# Side-chain replacements in a nanobody against 3-oxoacyl-[acyl-carrier protein] reductase

A histidine on a helix of the target, 3-oxoacyl-[acyl-carrier protein] reductase, lay where two loops of the starting nanobody met, offering both a ring to pack against and hydrogen-bonding groups. All structures described here were computed models, and all binding outcomes were predictions drawn from them.

Target: MNTIDLNGKTAVVTGGAQGIGFAVAQRFIASGARVAIWDLDAARGADAVASLGEQAHFVRVDQADLGSVEAAAQATRDALGHVDILVANAGIAGSNGPTVDYDPAEFRKVIDVNLIGVFHVCRTLLPDMIAQGYGRVINVASIAGKEGNPNACAYSASKAGVIALTKTLGKETAALDIAVNCITPAAARTRIFEQMSQTHIDYMLSKIPRGRFLEVEEAANMVAWLASAENSFTTGAVFDLSGGRATY

Starting binder: EVQLVESGGGVVQPGGSLRLSCAASGFKIKYYFMYWYRQAAGIERELIASITDEGKTDYVDSVKGRFTISRDNSENTMYLQMNSLRAEDTGLYYCTASSANNPDSYDRSYRYWGQGTLVTVSS

A model of the two together, with the target as the first chain:
């Protein structure tokens, strides 16, 4: 395992109570950071912090609500001090169906959480990084934002918006030791996989040239490097984790 | 609001039959893979049957030949026909829906769950 030095760094991980977000929080703590887990689900958040130990803190947040994000940022400053690292991972998938039948209210809800929510979090935390002259932001987008997925118009649009926001923020902060990048995973192996039918698994794997799912620890390894001070040049970039499904 | 509501559970003698229903509201099952799970007391929830959005079915060995999963997209309802029931089939039966055409989004809470319907097989 590569040594990534995050000693003395503090991080916010949104959607950090499960999945990729939890794996990122685990890796950051193993690399020396203190972490605030931002999540809407208070019960999962409490379980996550109990598992992660004393270097983790839970803050309940609804990222679609700017006031909630501002309150969560203040609670985080009170507990951890300055924020050096932001991993914007929280999001929802929304309903599945063709665009011509898609509920407009559901479309708006997905945009509010996945795109506007990331804007709220970045807008609220970047000023601290600008003032201190240091920061690392990793937004978790999706392969859907690159390729568009049938029956997922809101999700695909929201993740494409996150990719574009990442590029903008990377350019806007480039004069400082701040990097803003994103990752684009395809399907990641999570606990839900243990109870899927083989037919469903085979369908999902048919899209992945590596012939296997991404492990959440693999995503966390890439995020850890992107979050480190060694990432001193790359900003506004899109890092693929689709196992060769997308090559751009 | 998204809901899945299971019904049709009850008490039945060994060798009997039951038909479970899973009615969906707030979304169209047509665009989802649908699943039946069961949970016996003190045991983790286990997958027993699945049906794709195109109608392809899959079963665990313990129910093959006895259980039939089906869907009626016009009624927005999935079914489980359970024949030749055994005491081992006793448990709480759940339906669930997962995205069919969005493999990269399953980790984003595309899985909806019902509350379950109880099946008791007793002599």
């Amino acid at each position: 395992m590569n040594t990534i030095d995050l000693n003395g760094k503090t991080a916010v991980v949104t959607g950090g109570a499960q999945g990729i977000g939890f794996a990122v929080a685990q890796r950051f703590i193993a690399s020396g950071a203190r972490v605030a887990i931002w999540d809407l689900d208070a019960a999962r958040g409490a379980d996550a912090v109990a598992s992660l130990g004393e270097q983790a803190h839970f803050v309940r947040v609804d990222q679609a609500d700017l006031g909630s994000v501002e309150a969560a940022a203040q609670a985080t400053r009170d507990a951890l001090g300055h924020v050096d690292i932001l991993v914007a991972n929280a999001g929802i998938a929304g309903s599945n169906g063709p665009t011509v039948d898609y509920d407009p209210a559901e479309f708006r809800k997905v945009i509010d959480v996945n795109l506007i929510g990331v804007f709220h979090v970045c807008r609220t935390l970047l000023p601290d990084m600008i003032a201190q002259g240091y920061g690392r932001v990793i937004n978790v987008a999706s392969i859907a934002g690159k390729e568009g997925n049938p029956n997922a118009c809101a999700y695909s649009a929201s993740k494409a918006g996150v990719i574009a926001l990442t590029k903008t923020l990377g350019k806007e902060t480039a004069a400082l030791d701040i990097a803003v990048n994103c990752i684009t995973p395809a399907a990641a192996r999570t606990r839900i996989f243990e109870q899927m039918s083989q037919t469903h698994i085979d369908y999902m794997l048919s899209k992945i040239p590596r012939g296997r799912f991404l492990e959440v620890e693999e995503a966390a390894n890439m995020v850890a490097w992107l979050a480190s001070a060694e990432n001193s040049f790359t900003t506004g970039a899109v890092f693929d984790l689709s196992g060769g499904r997308a090559t751009y | 609001e998204v809901q899945l509501v299971e019904s049709g559970g009850g008490v039945v003698q060994p060798g009997g039959s039951l038909r479970l229903s899973c009615a969906a509201s707030g979304f169209k099952i047509k665009y989802y893979f649908m699943y039946w799970y069961r949970q016996a007391a003190g045991i983790e929830r286990e997958l027993i049957a699945s049906i794709t959005d195109e109608g392809k079915t899959d079963y665990v060995d313990s129910v093959k030949g006895r259980f039939t999963i089906s869907r009626d997209n016009s009624e927005n309802t999935m079914y489980l026909q359970m024949n030749s029931l055994r005491a081992e089939d006793t448990g709480l039966y759940y339906c669930t829906a997962s995205s069919a055409n969005n493999p990269d989004s399953y980790d984003r809470s595309y899985r909806y769950w019902g509350q379950g319907t109880l099946v008791t097989v007793s002599s």

Numbering is sequential along each chain and follows no antibody scheme. The histidine, target H200, met binder F33 and Y35 of CDR1 and S99 of CDR3. CDR2 lay along target S197 and T199, while CDR3 reached toward target Y155. Each step was compared with the parent, the best design up to that point.

## Step 1: D104→P

With D104→P in CDR3, the binder was predicted to bind more avidly. The aspartate had hydrogen-bonded to target S142 and N149 and touched I143, whereas proline rested against target M196 in a shifted pose. Those bonds may not have repaid the cost of stripping water from a carboxylate. This variant became the parent.

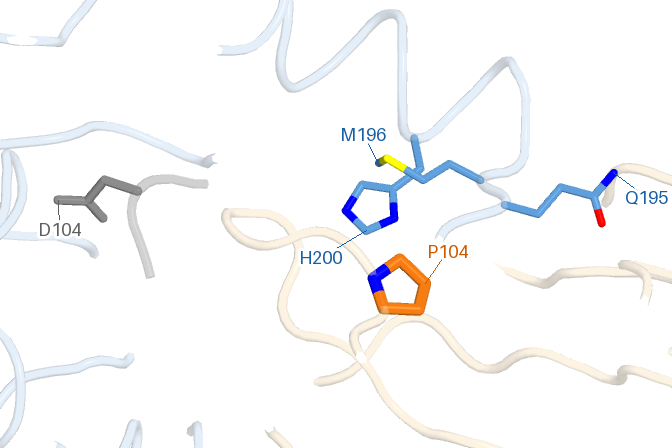
D104→P near target Q195, M196 and H200, with the old binder laid onto the new pose (old side chain gray, new orange, target blue). Only one of the repeated predictions is pictured each time, with dashes for its possible hydrogen bonds; the text goes by what most predictions agree on, which may be fewer bonds.

## Step 2: N101→D

The binder received N101→D in CDR3; predicted affinity roughly matched the parent's. A hydrogen bond to target K207 became a salt bridge, and the aspartate also engaged target Y203. Nearby, binder N102 lost its backbone bond to target H200, possibly offsetting these gains. The parent was kept.

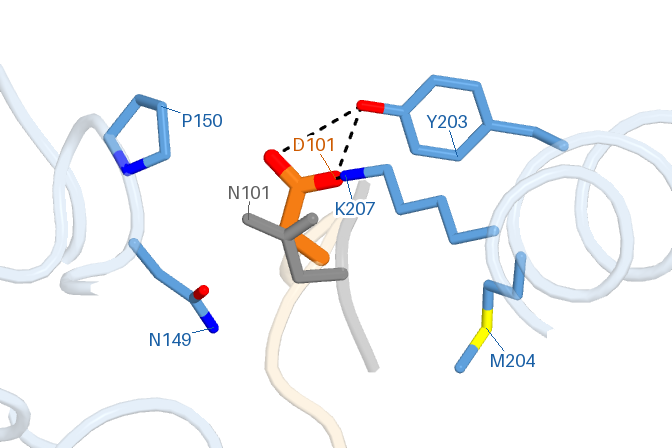
N101→D beside target N149, Y203 and K207.

## Step 3: F33→S

The F33→S variant was expected to show far weaker binding than the parent. This CDR1 phenylalanine had lain against target H200, and with serine the binder could not be placed reliably. A small hydroxyl side chain presumably could not supply the ring's packing surface. F33 was retained.

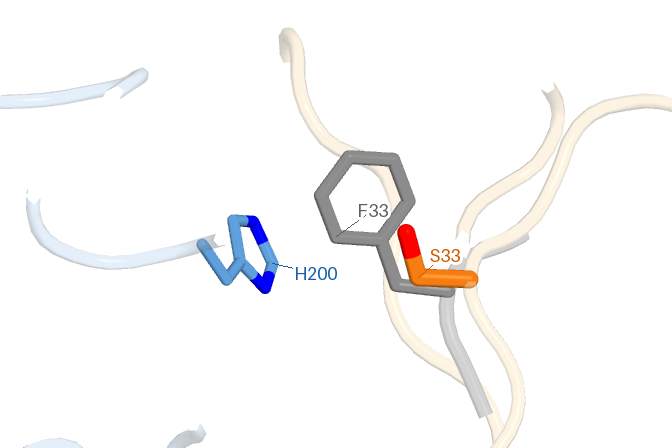
F33→S next to target H200.

## Step 4: K56→I, Y106→I and D107→L

With K56→I in CDR2 and Y106→I and D107→L in CDR3, computed affinity decreased sharply. Binder K56 had leaned on target T199, while the other two residues had no consistent partner. The variant gave no dependable pose, so the loss could not be traced to any one of the new hydrophobic side chains. None was kept.

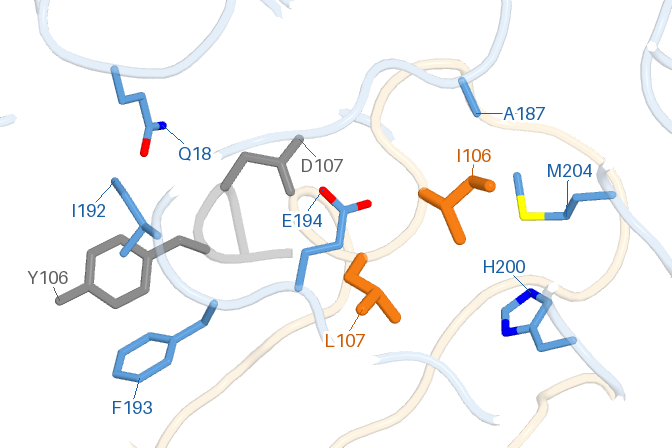
Y106→I and D107→L laid onto the parent's pose, near target Q18, I192 and F193.

## Step 5: S98→T

Predicted affinity for the S98→T variant went down. Both side chains at this CDR3 position only grazed target H200, but the pose moved, separating binder N102 from target H200 and binder P103 from target M196. The local contacts did not explain why one methyl group had this effect. Serine stayed.

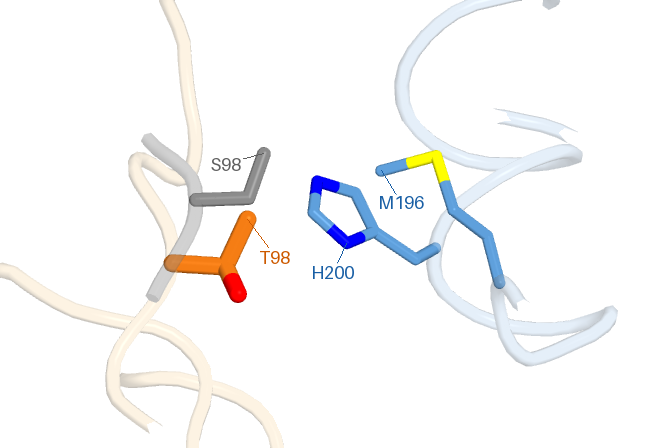
S98→T with target M196 and H200.

## Step 6: A100→P, N102→I and Y106→G

With A100→P, N102→I and Y106→G in CDR3, the binder's modelled hold on the target tightened. Proline preserved alanine's contacts with target H200 and Y203. Isoleucine exchanged a backbone bond to H200 for packing against target F193, M196 and M204, a nonpolar patch suited to its side chain. Glycine bonded through its backbone to target Q18, where tyrosine had lacked a stable contact. Binder K28 also gained a salt bridge with target D101. All three replacements were carried forward, their separate contributions unresolved.

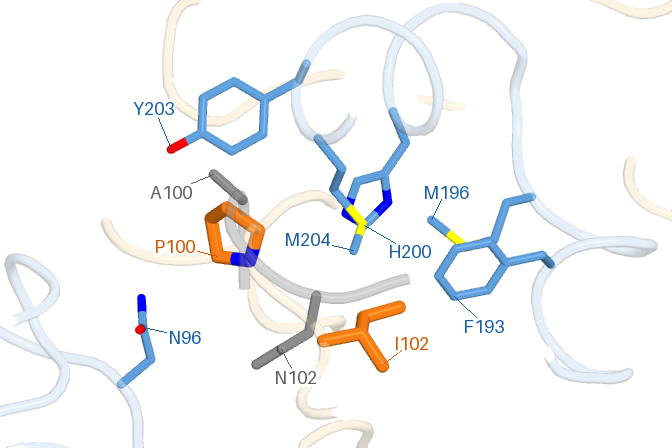
N102→I and A100→P among target F193, M196, H200, Y203 and M204.

## Step 7: N101→D and D107→E

With N101→D and D107→E, the binder was expected to bind more avidly. Binder D101 turned glancing contacts into a hydrogen bond with target Y203 and a salt bridge with K207. At binder position 107, aspartate had contacted target I92 and A93; the longer glutamate reached target Y155 with a hydrogen bond and K159 with a salt bridge. The neutral result of step 2 pointed toward glutamate as the larger contributor, although that parent was different. Both were adopted.

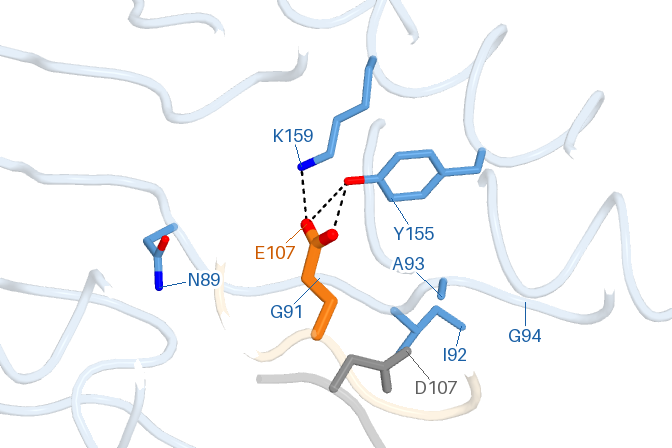
D107→E near target I92, A93, Y155 and K159.

## Step 8: D58→E, P104→D and R108→E

The binder received D58→E in CDR2 with P104→D and R108→E in CDR3; predicted affinity decreased. Binder E58 kept the bonds to target T199, and D104 added bonds to target S142, Y155 and A187. Binder E108 converted repulsion from target R44 into a salt bridge but lost a backbone bond to target A93. Bonds from binder S50 and G106 also disappeared. These losses, or the cost of burying charge at 104, may have outweighed the gains. The parent stood.

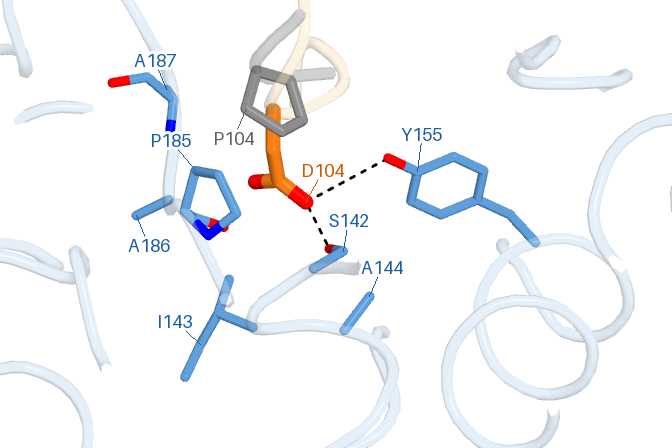
P104→D among target S142, Y155, P185 and A187.

## Step 9: K28→Q

The K28→Q variant was predicted to bind on par with the parent. Glutamine at this CDR1 position gave up the salt bridge to target D101 and scarcely reached that residue. The ion pair apparently contributed little, as is common where water competes for both charges. Lysine remained.

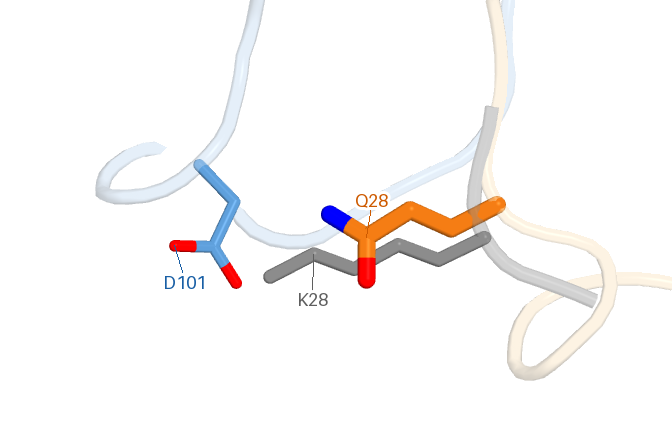
K28→Q opposite target D101.

## Step 10: P104→D, G106→Y and R108→Y

Following P104→D, G106→Y and R108→Y, computed affinity for the target decreased. Binder D104 bonded to target Y155, Y106 bonded to target K159 in place of Q18, and Y108 lay against target Q18 and D39. Meanwhile, binder E107 lost its bonds to Y155 and K159, suggesting that the new residues had competed for its partners. The set was discarded.

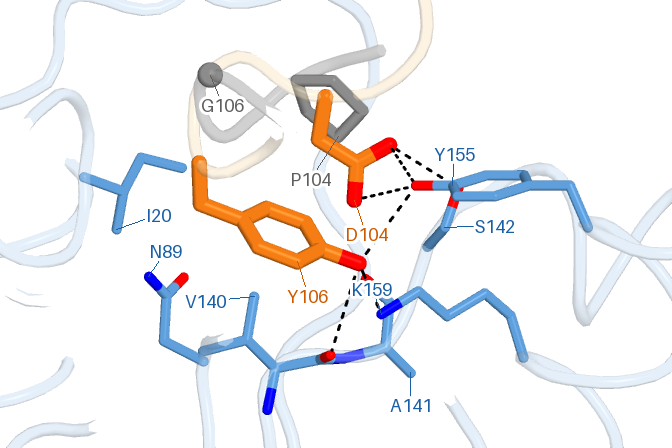
P104→D and G106→Y near target N89, S142, Y155 and K159.

## Step 11: Y31→F, E107→L and Y110→K

Predicted affinity for the variant with Y31→F, E107→L and Y110→K went down steeply. In CDR1, phenylalanine lacked the hydroxyl that had bonded to target D101. In CDR3, leucine still touched target Y155 but could bond to neither it nor K159. Lysine left target I192 and paired with target E106, close to the like charge of target K109. Lost polar bonds were a plausible cause, though no replacement was tested alone. None was retained.

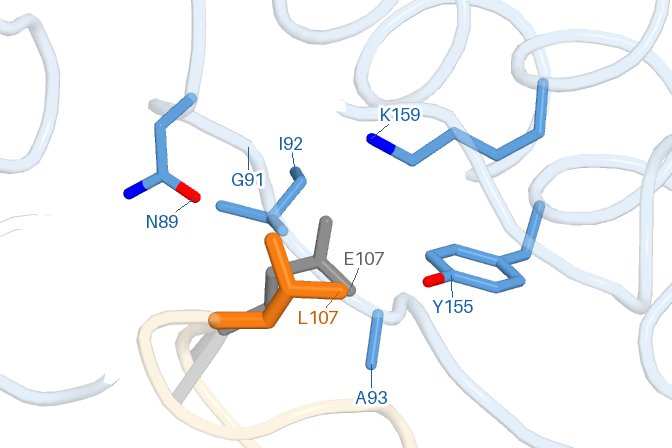
E107→L beside target G91, Y155 and K159.

## Step 12: S109→G

With S109→G in CDR3, the binder's predicted hold tightened. Serine had brushed target I92, A93 and G94, and glycine brushed only the last two, so contacts did not account for the gain. Glycine may have eased the loop's backbone conformation. This variant became the parent.

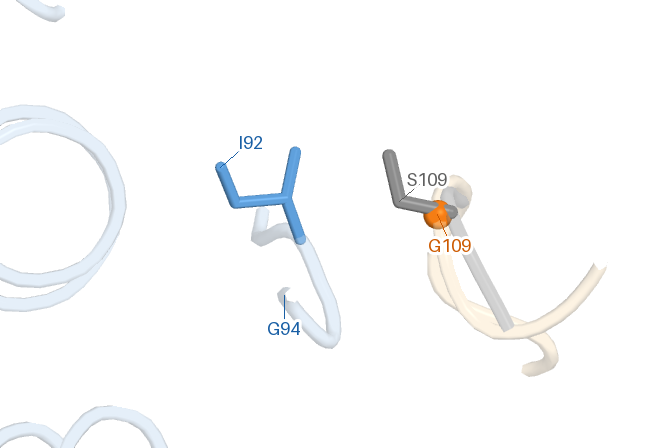
S109→G alongside target I92 and G94.

## Step 13: D58→E and S98→I

With D58→E and S98→I, the binder was expected to bind much as before. Glutamate added a bond to the backbone of target Q198, and isoleucine packed against target H200, which serine had hardly reached. In possible compensation, binder F33, S50 and I102 lost contacts with target Y203, S197 and H200, respectively. The parent was unchanged.

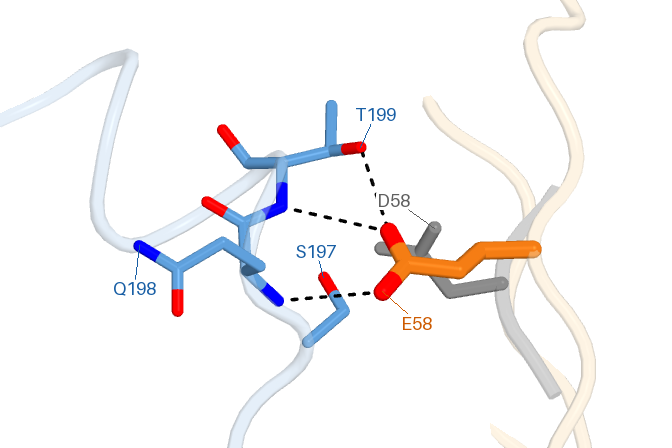
D58→E along target S197, Q198 and T199.

## Step 14: K30→R, T52→S and D58→E

The binder received K30→R in CDR1 with T52→S and D58→E in CDR2; computed affinity about matched the parent's. Neither residue at position 30 engaged the target steadily, and S52 lost only a marginal contact with target T199. Glutamate again reached target Q198 while binder S50 released target S197, apparently an even trade. None was carried forward.

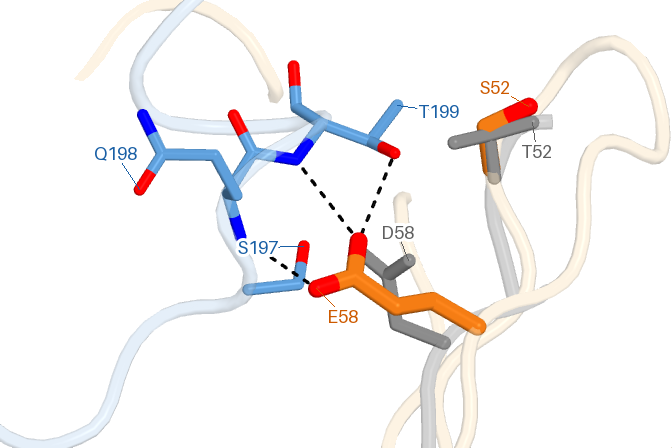
D58→E and T52→S near target S197, Q198 and T199.

## Step 15: S99→N, P104→Q and Y112→F

The CDR3 variant with S99→N, P104→Q and Y112→F was predicted to bind far more weakly. Asparagine bonded to target G94 but lost serine's backbone bond to H200. Glutamine traded proline's packing against target A186 for bonds to A141 and Y155, and phenylalanine lost a faint contact with target S95. Binder I102 also withdrew from target M196 and H200, so disruption around the histidine may have contributed. The parent was kept.

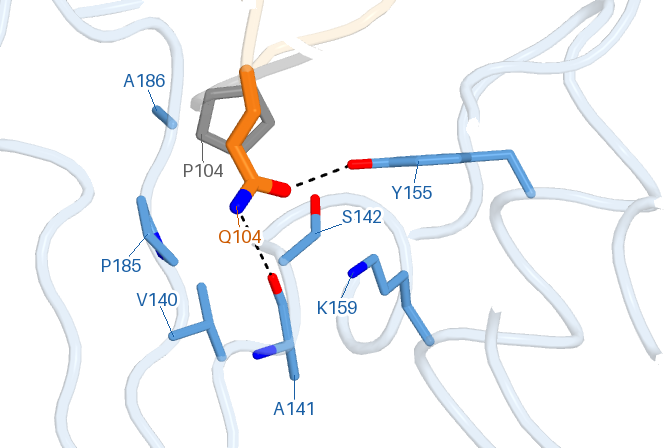
P104→Q among target A141, Y155, P185 and A186.

## Step 16: S98→I and Y110→W

After S98→I and Y110→W, modelled affinity stayed essentially put. Isoleucine gained packing against target H200 as binder I102 lost it. Tryptophan rested on target I192 as tyrosine had, its larger ring finding no new partner. Neither was adopted.

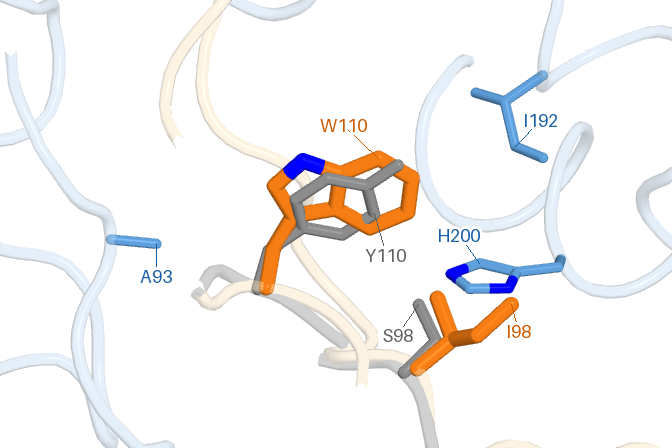
Y110→W and S98→I with target A93, I192 and H200.

## Step 17: D58→E, S98→I and Y110→W

Predicted affinity for the variant combining D58→E, S98→I and Y110→W stayed about the same. Tryptophan remained on target I192, and new contacts with target Q198 and H200 again accompanied losses at binder F33, S50 and I102. The combination seemed only to redistribute contacts, and the parent remained.

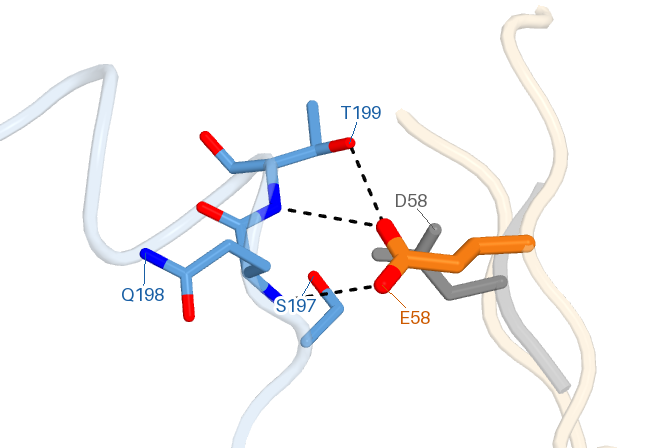
D58→E facing target S197, Q198 and T199.

## The final design

The best design came from step 12. It had a confidently modelled interface and was predicted to bind far better than the start. Its replacements all lay in CDR3: A100→P, N101→D, N102→I, D104→P, Y106→G, D107→E and S109→G.

Final binder: EVQLVESGGGVVQPGGSLRLSCAASGFKIKYYFMYWYRQAAGIERELIASITDEGKTDYVDSVKGRFTISRDNSENTMYLQMNSLRAEDTGLYYCTASSPDIPPSGERGYRYWGQGTLVTVSS

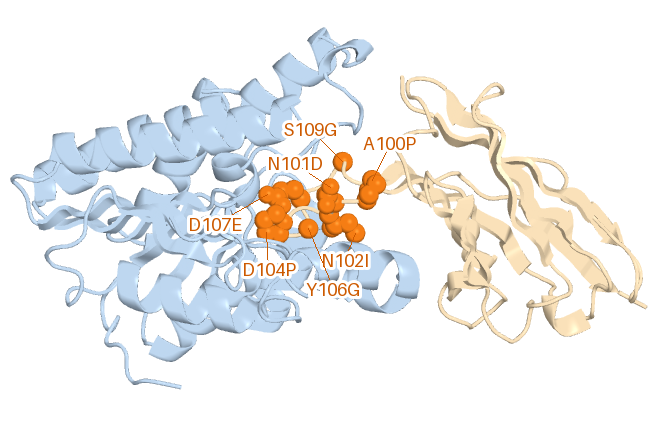
The final complex, with the target pale blue, the binder pale orange and side chains differing from the start as orange spheres.

## What the predictions favored

Around target H200, the predictions favored an aromatic ring at binder position 33, with hydrogen bonds from binder Y35 and the backbone at 99 and 100. Binder Y31 bonded to target D101, and CDR2 held target S197 and T199. The preferred CDR3 placed a hydrophobic residue at 102 against target M196 and M204, and acids at 101 and 107 opposite target K207 and K159, with glutamate supplying the reach at 107. These features, like P100 and G106, gained support only in combination; proline at 104 and glycine at 109 each helped alone.

The predictions disfavored serine at binder position 33, threonine at 98, and every combination that put leucine at 107 or returned a polar side chain to 104. Extra hydrogen bonds or bulk often brought no predicted benefit when they displaced contacts that neighboring residues already made.